Biochemist: The target is holo-[acyl-carrier-protein] synthase from a candidate division WOR-3 bacterium: MTLFKMISVGVDIVSVRRISFLIEKYGNRFLERVYSKRERNYCNGKKDPPICFAGKFAAKEAVIKALSLKNVSLKNIEILNSDGAPFVVVNGEVINGVSISVSHERDFAVAVCAFIKEV

The starting nanobody, numbered sequentially along its chain, is: EVQLVESGGGLVQAGDSLRLSCTASGRTSGIKAMAWFRQAPGKEREFVSVILWFVGLTDYADSVRGRFSISADSAKNTVYLQMNSLKPEDTAVYYCAVTNGLTGATYYEPSEYDHWGQGTQVTVSS

Predicted complex (target, then binder):
């Protein structure tokens, strides 16, 4: 019997300007509906919080695509860090077998999520 | 591919109310915002209202604020525009639009929307 790995990939790109606009327009009404308390605390400690929030938004969308998630609120898809490495929590459960990478430009954040499982 | 179907337009008198509907079908996953725009004869399309699908937040053009109300039924992939206290200057073709992306800046510009309905005529007589 041959062992195979199945790979699912999600990618997303998010405008930092649109995230900034949403923060300026709606404030905590936007932030609290999209990001967990842990995520908000993390990004608000950064030099440029909108860049951090855009990165996490792109990562959440990449996770949705890679895992084919349905009916899950963005707030409940947490992109967290441990010793500088990102990890994913969905509905309170840590998701194993995922890898996330986020890249930032001043105008955009891009995120990739790879989900690998052995069959 | 997303398909949008508007309904509910018609001829009414000033002061009347009218409710528009827009139903999305096809590949509707990933819709981030749904908006209403309108176009009067000889004018460019102008923003009327938006609902941010993913968070339920709304906004309105100043000319309709307090008179129009946007709402959504996510189970039916449908947005509604309740138009109260209609005026002759509200006469226009009303378009429904959606965007799947977060690459725009505001939500107020037609260029920020990926898919458009065919429009429904609203005519408000004196």
């Amino acid at each position: 019997m041959t062992l195979f790995k199945m790979i699912s990939v999600g990618v997303d790109i998010v405008s930092v300007r649109r995230i900034s606009f949403l923060i300026e327009k709606y404030g905590n009404r936007f932030l609290e509906r999209v990001y967990s308390k842990r995520e908000r605390n993390y990004c608000n400690g950064k030099k440029d919080p909108p860049i951090c929030f855009a990165g996490k938004f792109a990562a959440k969308e990449a996770v949705i695509k890679a895992l084919s998630l349905k009916n899950v609120s963005l707030k409940n898809i947490e992109i967290l860090n441990s010793d500088g490495a990102p990890f994913v929590v969905v509905n309170g459960e840590v998701i194993n077998g995922v890898s996330i990478s986020v890249s930032h430009e001043r105008d955009f954040a891009v995120a990739v999520c790879a989900f690998i499982k052995e069959v | 591919e997303v398909q949008l179907v508007e309904s509910g337009g018609g001829l009414v008198q000033a002061g009347d109310s009218l409710r528009l509907s827009c139903t999305a079908s096809g590949r509707t996953s990933g819709i981030k915002a749904m908006a209403w725009f309108r176009q009067a004869p000889g004018k460019e399309r102008e923003f009327v209202s938006v609902i941010l699908w993913f968070v339920g937040l709304t906004d309105y053009a100043d000319s309709v604020r307090g008179r129009f109300s946007i709402s959504a039924d996510s189970a039916k992939n449908t947005v509604y525009l309740q138009m109260n206290s209609l005026k002759p200057e509200d006469t226009a073709v009303y378009y429904c639009a959606v965007t799947n992306g977060l690459t725009g800046a505001t939500y107020y510009e037609p260029s920020e929307y990926d898919h458009w309905g065919q429009g429904t005529q609203v005519t408000v007589s004196s």

Structural biologist: All structures and outcomes here are computed predictions, with no experimental confirmation.

Biochemist: What does D59Y + A105D do to the nanobody?

Structural biologist: It comes out far behind in the prediction. Asp59 in CDR2 forms a salt bridge with target Lys25, which tyrosine cannot replace, while Ala105 in CDR3 only grazes the target. The mutant has no reliable placement, and neither substitution can be blamed alone.

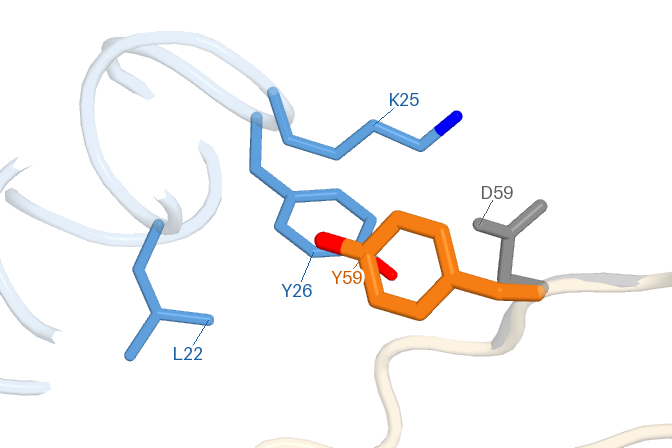
D59Y overlaid on the earlier pose near target Leu22, Lys25 and Tyr26, with the old side chain gray, the new orange and target residues blue. In every panel, a dashed line is a polar contact in that particular model; the discussion ignores those that don't recur across predictions.

Biochemist: And L57E + L102I?

Structural biologist: Also far behind, with no dependable pose. Binder Leu57 lies against target Tyr26, Arg29, Phe30 and Arg33, and binder Leu102 against target Val14, Arg18 and Phe57. Charge at the first site or altered branching at the second could spoil the fit.

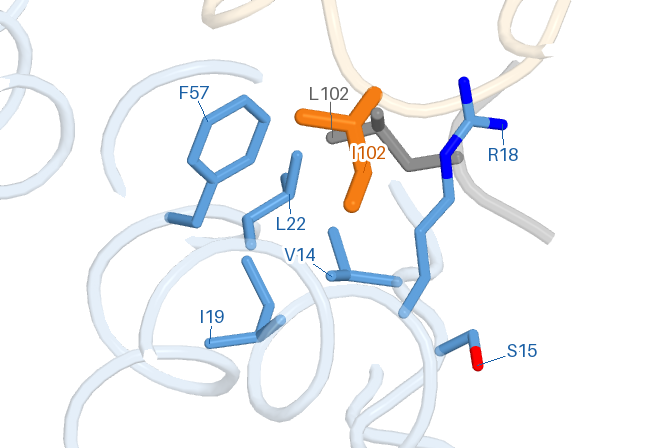
L102I beside target Val14, Arg18 and Phe57.

Biochemist: How about Y107R, in CDR3?

Structural biologist: The prediction puts it far behind. Tyr107 rests against target Arg18 and Phe21, whereas arginine finds no lasting contact, perhaps repelled by Arg18.

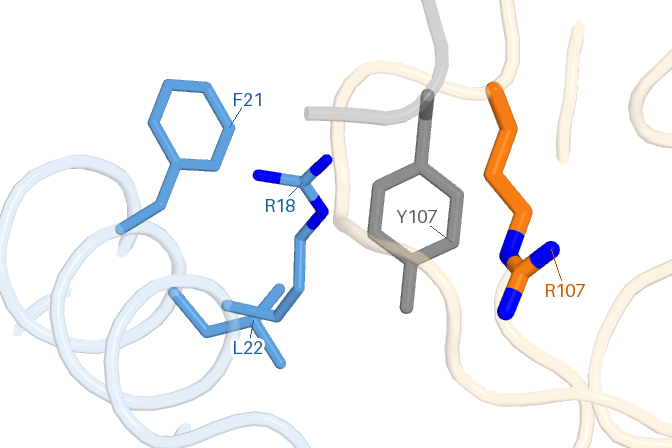
Y107R near target Arg18, Phe21 and Leu22.

Biochemist: And Y107W at the same position?

Structural biologist: It comes out behind. Tryptophan keeps both partners, but binder Thr106 loses target Phe21, and binder Gly104 its hydrogen bond to target Ser15. The larger ring may displace the loop.

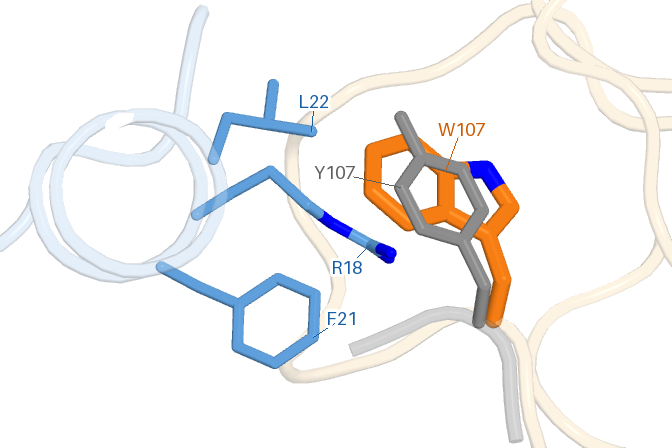
Y107W near target Arg18, Phe21 and Leu22.

Biochemist: What about L57I + T106S?

Structural biologist: This mutant falls far behind. Binder Ile57 no longer reaches target Arg33, and Ser106 trades threonine's contact with target Phe21 for a backbone hydrogen bond to Arg18. Binder Thr58 also loses its backbone bond to target Tyr26, so both loops seem disturbed.

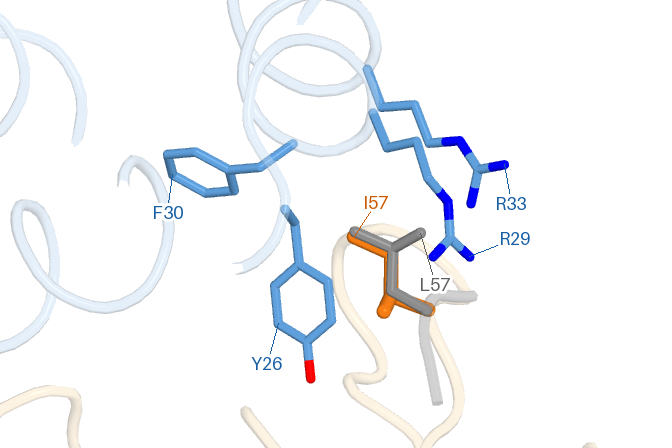
L57I among target Tyr26, Arg29, Phe30 and Arg33.

Biochemist: How does V55A + Y107T fare?

Structural biologist: It comes out ahead in the prediction and becomes the reference. Binder Ala55 keeps valine's contact and backbone hydrogen bond with target Arg33. Binder Thr107 still touches target Phe21, but leaves Arg18. These contacts don't explain the gain or show which substitution supplies it.

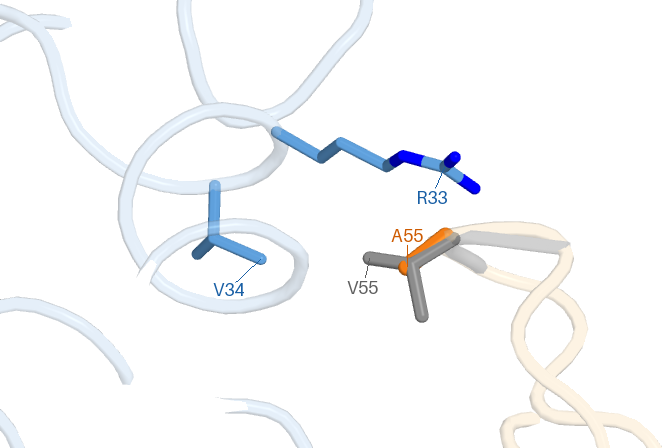
V55A beside target Arg33 and Val34.

Biochemist: From there, L57I + L102V + T103S?

Structural biologist: Far behind the reference. Binder Ile57 keeps leucine's partners, but the shorter Val102 loses target Arg18 and Phe57, and Ser103 gives up threonine's contact with target Ile13. Reduced nonpolar contact from CDR3 is a plausible cause, though not an isolated one.

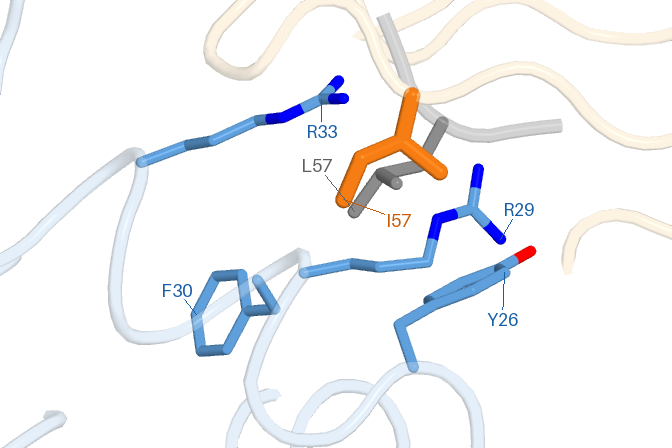
L57I against target Tyr26, Arg29, Phe30 and Arg33.

Biochemist: What happens with A33L + T103L + A105D?

Structural biologist: The prediction puts it ahead, so all three carry forward. Where binder Thr103 touched target Ile13, Leu103 settles against target Phe21, Leu22, Lys25 and Tyr26, whose rings and carbon chains suit a nonpolar side chain. Binder Leu102 and Thr106 gain hydrogen bonds to target Arg18. Binder position 33 still has no stable contact, and Asp105 only brushes the target. Leu103 is the likeliest contributor, but the substitutions arrive together.

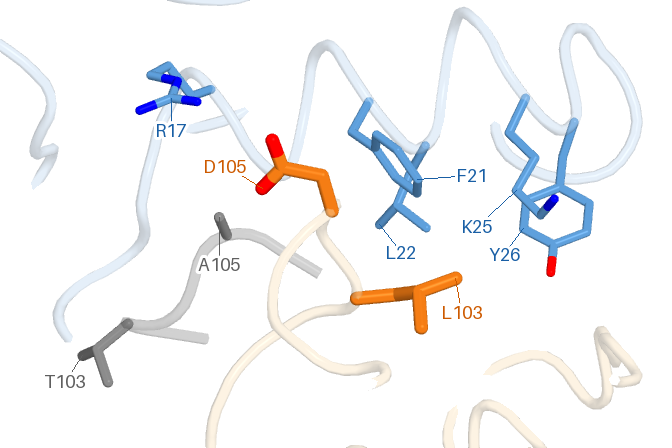
T103L and A105D near target Arg17, Phe21, Leu22, Lys25 and Tyr26, with the old binder overlaid on the new pose.

Biochemist: And L103H on its own?

Structural biologist: That comes out behind. Histidine leaves leucine's patch and only skims target Ile13, Ser15 and Phe108, while binder Leu102 and Thr106 lose their new bonds to target Arg18. This suggests that a nonpolar side chain here steadies the loop.

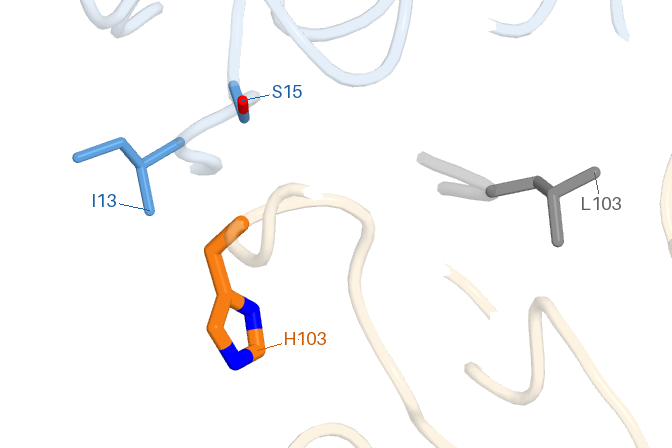
L103H near target Ile13 and Ser15, with the old binder overlaid on the new pose.

Biochemist: What about T58N + Y108R + E112R?

Structural biologist: It lands far behind, and its placement is uncertain. In the reference, binder Thr58 bonds through backbone to target Tyr26, Tyr108 grazes target Phe21 and Lys25, and Glu112 pairs with target Arg18. Adding arginines near those positive charges may cause repulsion.

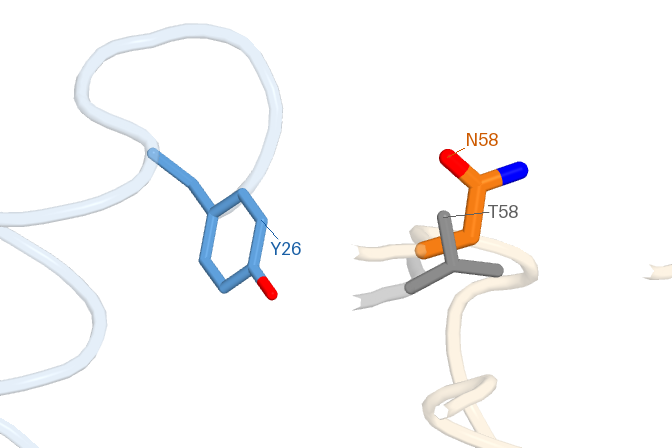
T58N beside target Tyr26.

Biochemist: And A55K + D59S + L103N?

Structural biologist: Again far behind, without a trustworthy pose. The binder puts a positive charge by target Arg33, gives up the acid paired with target Lys25, and makes position 103 polar. Any of these could contribute.

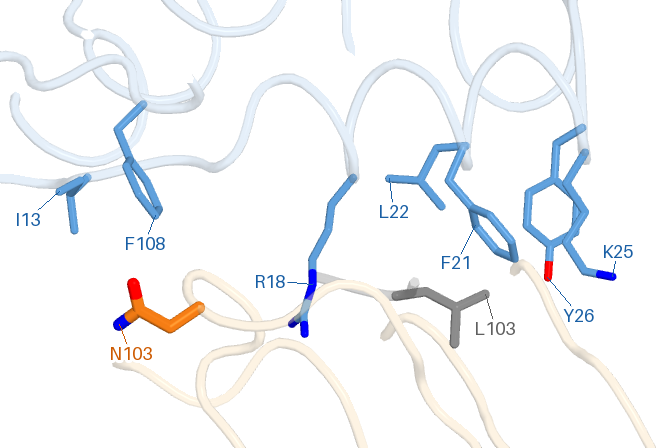
L103N overlaid on the earlier pose near target Phe21, Leu22, Lys25 and Tyr26.

Biochemist: How does L102Q + T107Y compare?

Structural biologist: It comes out far behind. Binder Leu102 contacts target Arg18, Ile19 and Phe57, but the polar glutamine moves to Ile13. Binder Tyr107 gains contact with target Phe21 and a hydrogen bond to Tyr26, while Leu103 loses most of its patch. The new bond apparently cannot offset the displaced leucine contacts.

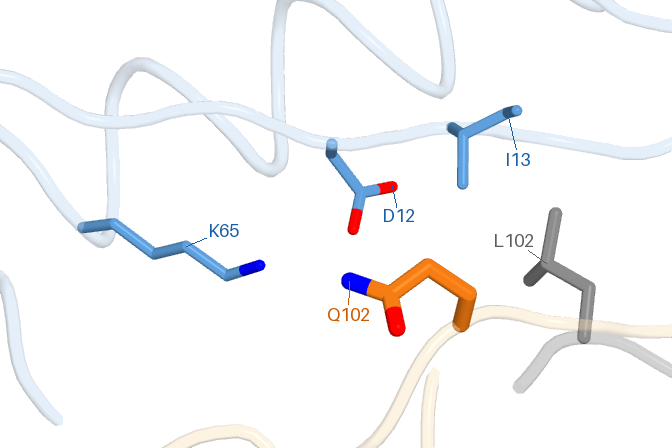
L102Q near target Asp12, Ile13 and Lys65, with the old binder overlaid on the new pose.

Biochemist: What does K32H + D105W + Y108F give?

Structural biologist: A mutant far behind in the prediction. In CDR1, His32 trades lysine's salt bridge with target Asp12 for a hydrogen bond to Glu61. Binder Trp105 and Phe108 make firmer contact than their predecessors, with target Arg17 and Phe21 respectively, but binder Thr58 and Leu102 lose backbone bonds to target Tyr26 and Arg18. The added contacts may come at the loops' expense.

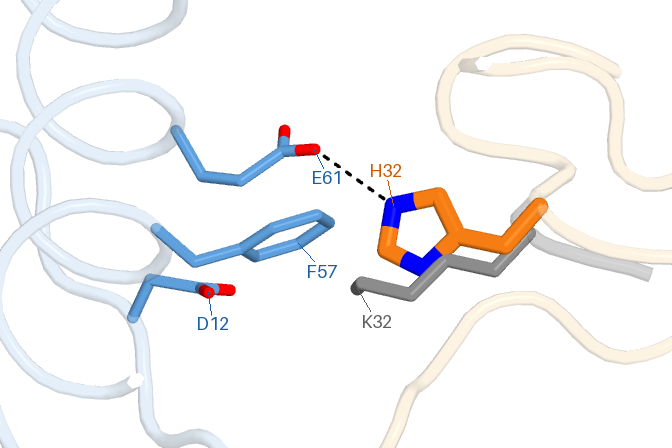
K32H near target Asp12, Phe57 and Glu61.

Biochemist: And G101S, in CDR3?

Structural biologist: It comes out behind. Serine, like glycine, only brushes target Arg18, but binder Leu102 loses its bond to that arginine and Leu103 leaves target Phe21. Glycine's backbone freedom may help position both leucines.

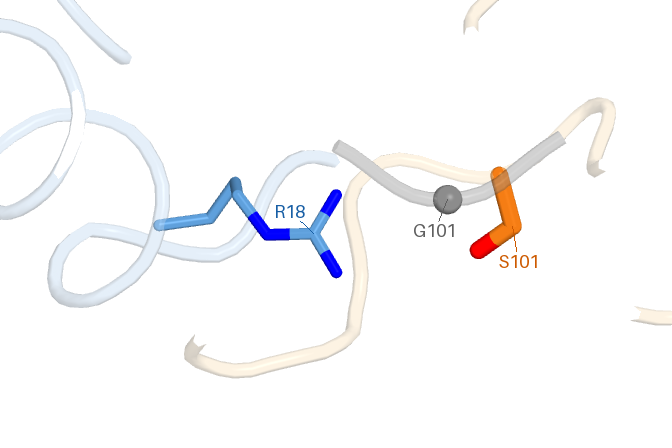
G101S beside target Arg18.

Biochemist: What about F54W + Y108F?

Structural biologist: The prediction leaves it far behind. Binder Trp54 keeps phenylalanine's partners, target Phe30, Val34, Phe57 and Leu74, and adds Leu22, while binder Phe108 loses tyrosine's light contact. The pocket may be tight for tryptophan, but the contacts don't account for so large a drop.

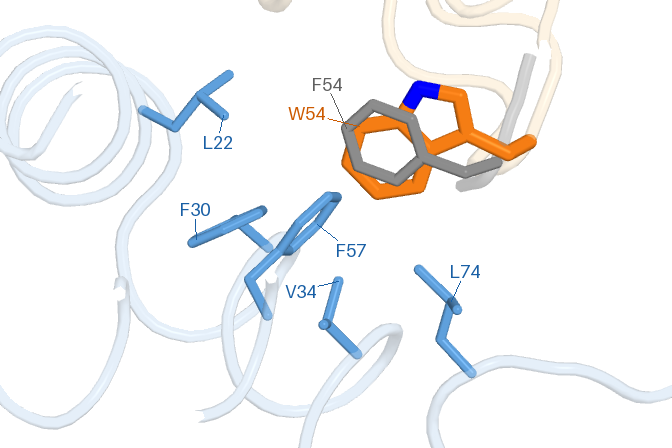
F54W among target Leu22, Phe30, Val34, Phe57 and Leu74.

Biochemist: And E112D, at the end of CDR3?

Structural biologist: It comes out far behind. Aspartate keeps the salt bridge to target Arg18 and adds a backbone hydrogen bond, yet binder Leu102 loses its bond to Arg18 and its contact with Ile19, and Leu103 leaves target Phe21. The shorter acid may pull the loop out of position.

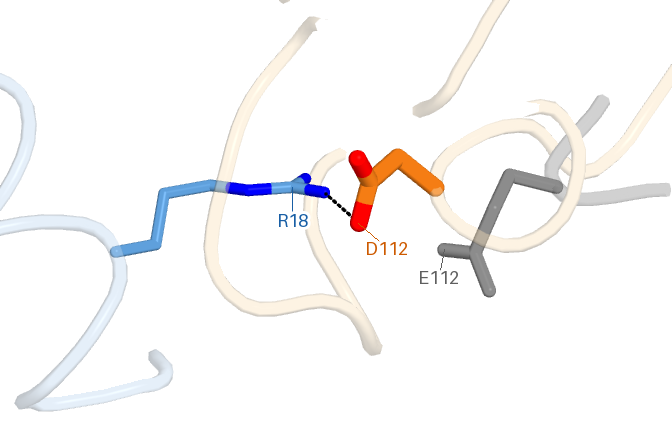
E112D beside target Arg18.

Biochemist: How does W53T, in CDR2, fare?

Structural biologist: It comes out ahead and becomes the reference. Neither tryptophan nor threonine holds a target contact, so any effect is presumably indirect, perhaps through the loop carrying binder Phe54.

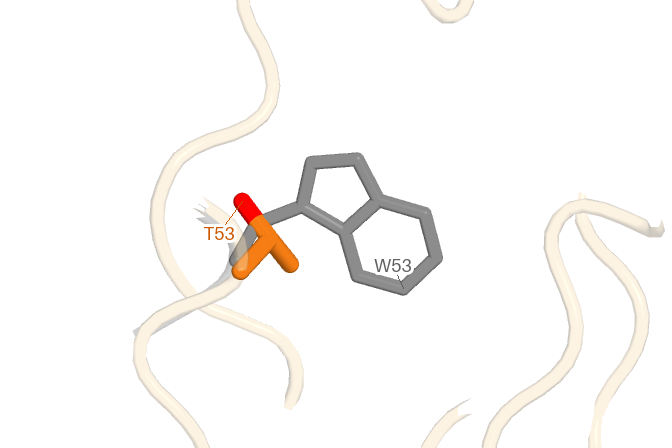
W53T, with no target residue close enough to be drawn.

Biochemist: Which design is best overall?

Structural biologist: That one, carrying A33L + W53T + V55A + T103L + A105D + Y107T. It comes out far ahead of the start, with a confidently predicted interface: EVQLVESGGGLVQAGDSLRLSCTASGRTSGIKLMAWFRQAPGKEREFVSVILTFAGLTDYADSVRGRFSISADSAKNTVYLQMNSLKPEDTAVYYCAVTNGLLGDTTYEPSEYDHWGQGTQVTVSS

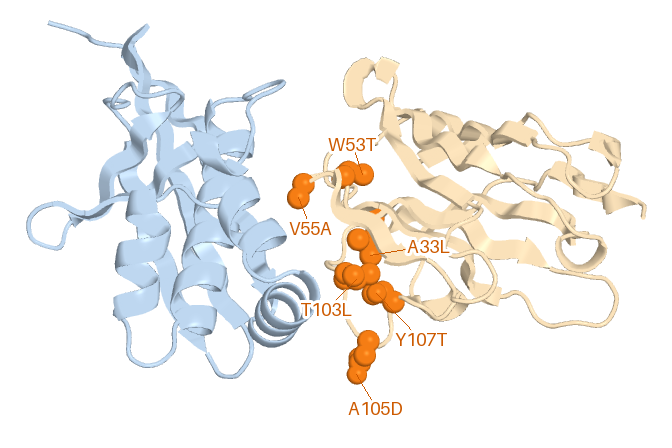
The whole final complex, with the target pale blue, the binder pale orange and side chains that differ from the start as orange spheres.

Biochemist: So what does this target want from a binder?

Structural biologist: The predictions favor closely fitted nonpolar side chains, flanked by acids. In CDR2, Phe54 sits among target Phe30, Val34, Phe57 and Leu74, and Leu57 against target Tyr26, Arg29, Phe30 and Arg33. Ala55 and Thr58 provide backbone bonds to target Arg33 and Tyr26. In CDR3, Leu102 meets target Arg18, Ile19 and Phe57, and Leu103 covers target Phe21, Leu22, Lys25 and Tyr26. Binder Asp59 pairs with target Lys25, binder Glu112 and Thr106 engage target Arg18, and binder Lys32 lies against target Phe57 and Glu61.

The predictions also favor glycine at binder position 101, threonine over tryptophan at 53, and glutamate's full length at 112. They argue against arginine or tryptophan at 107 and histidine at 103. Less certainly, since those substitutions come in combination, they discourage replacing Phe54, Leu57 or Leu102, or adding positive charge opposite the target's arginines and Lys25.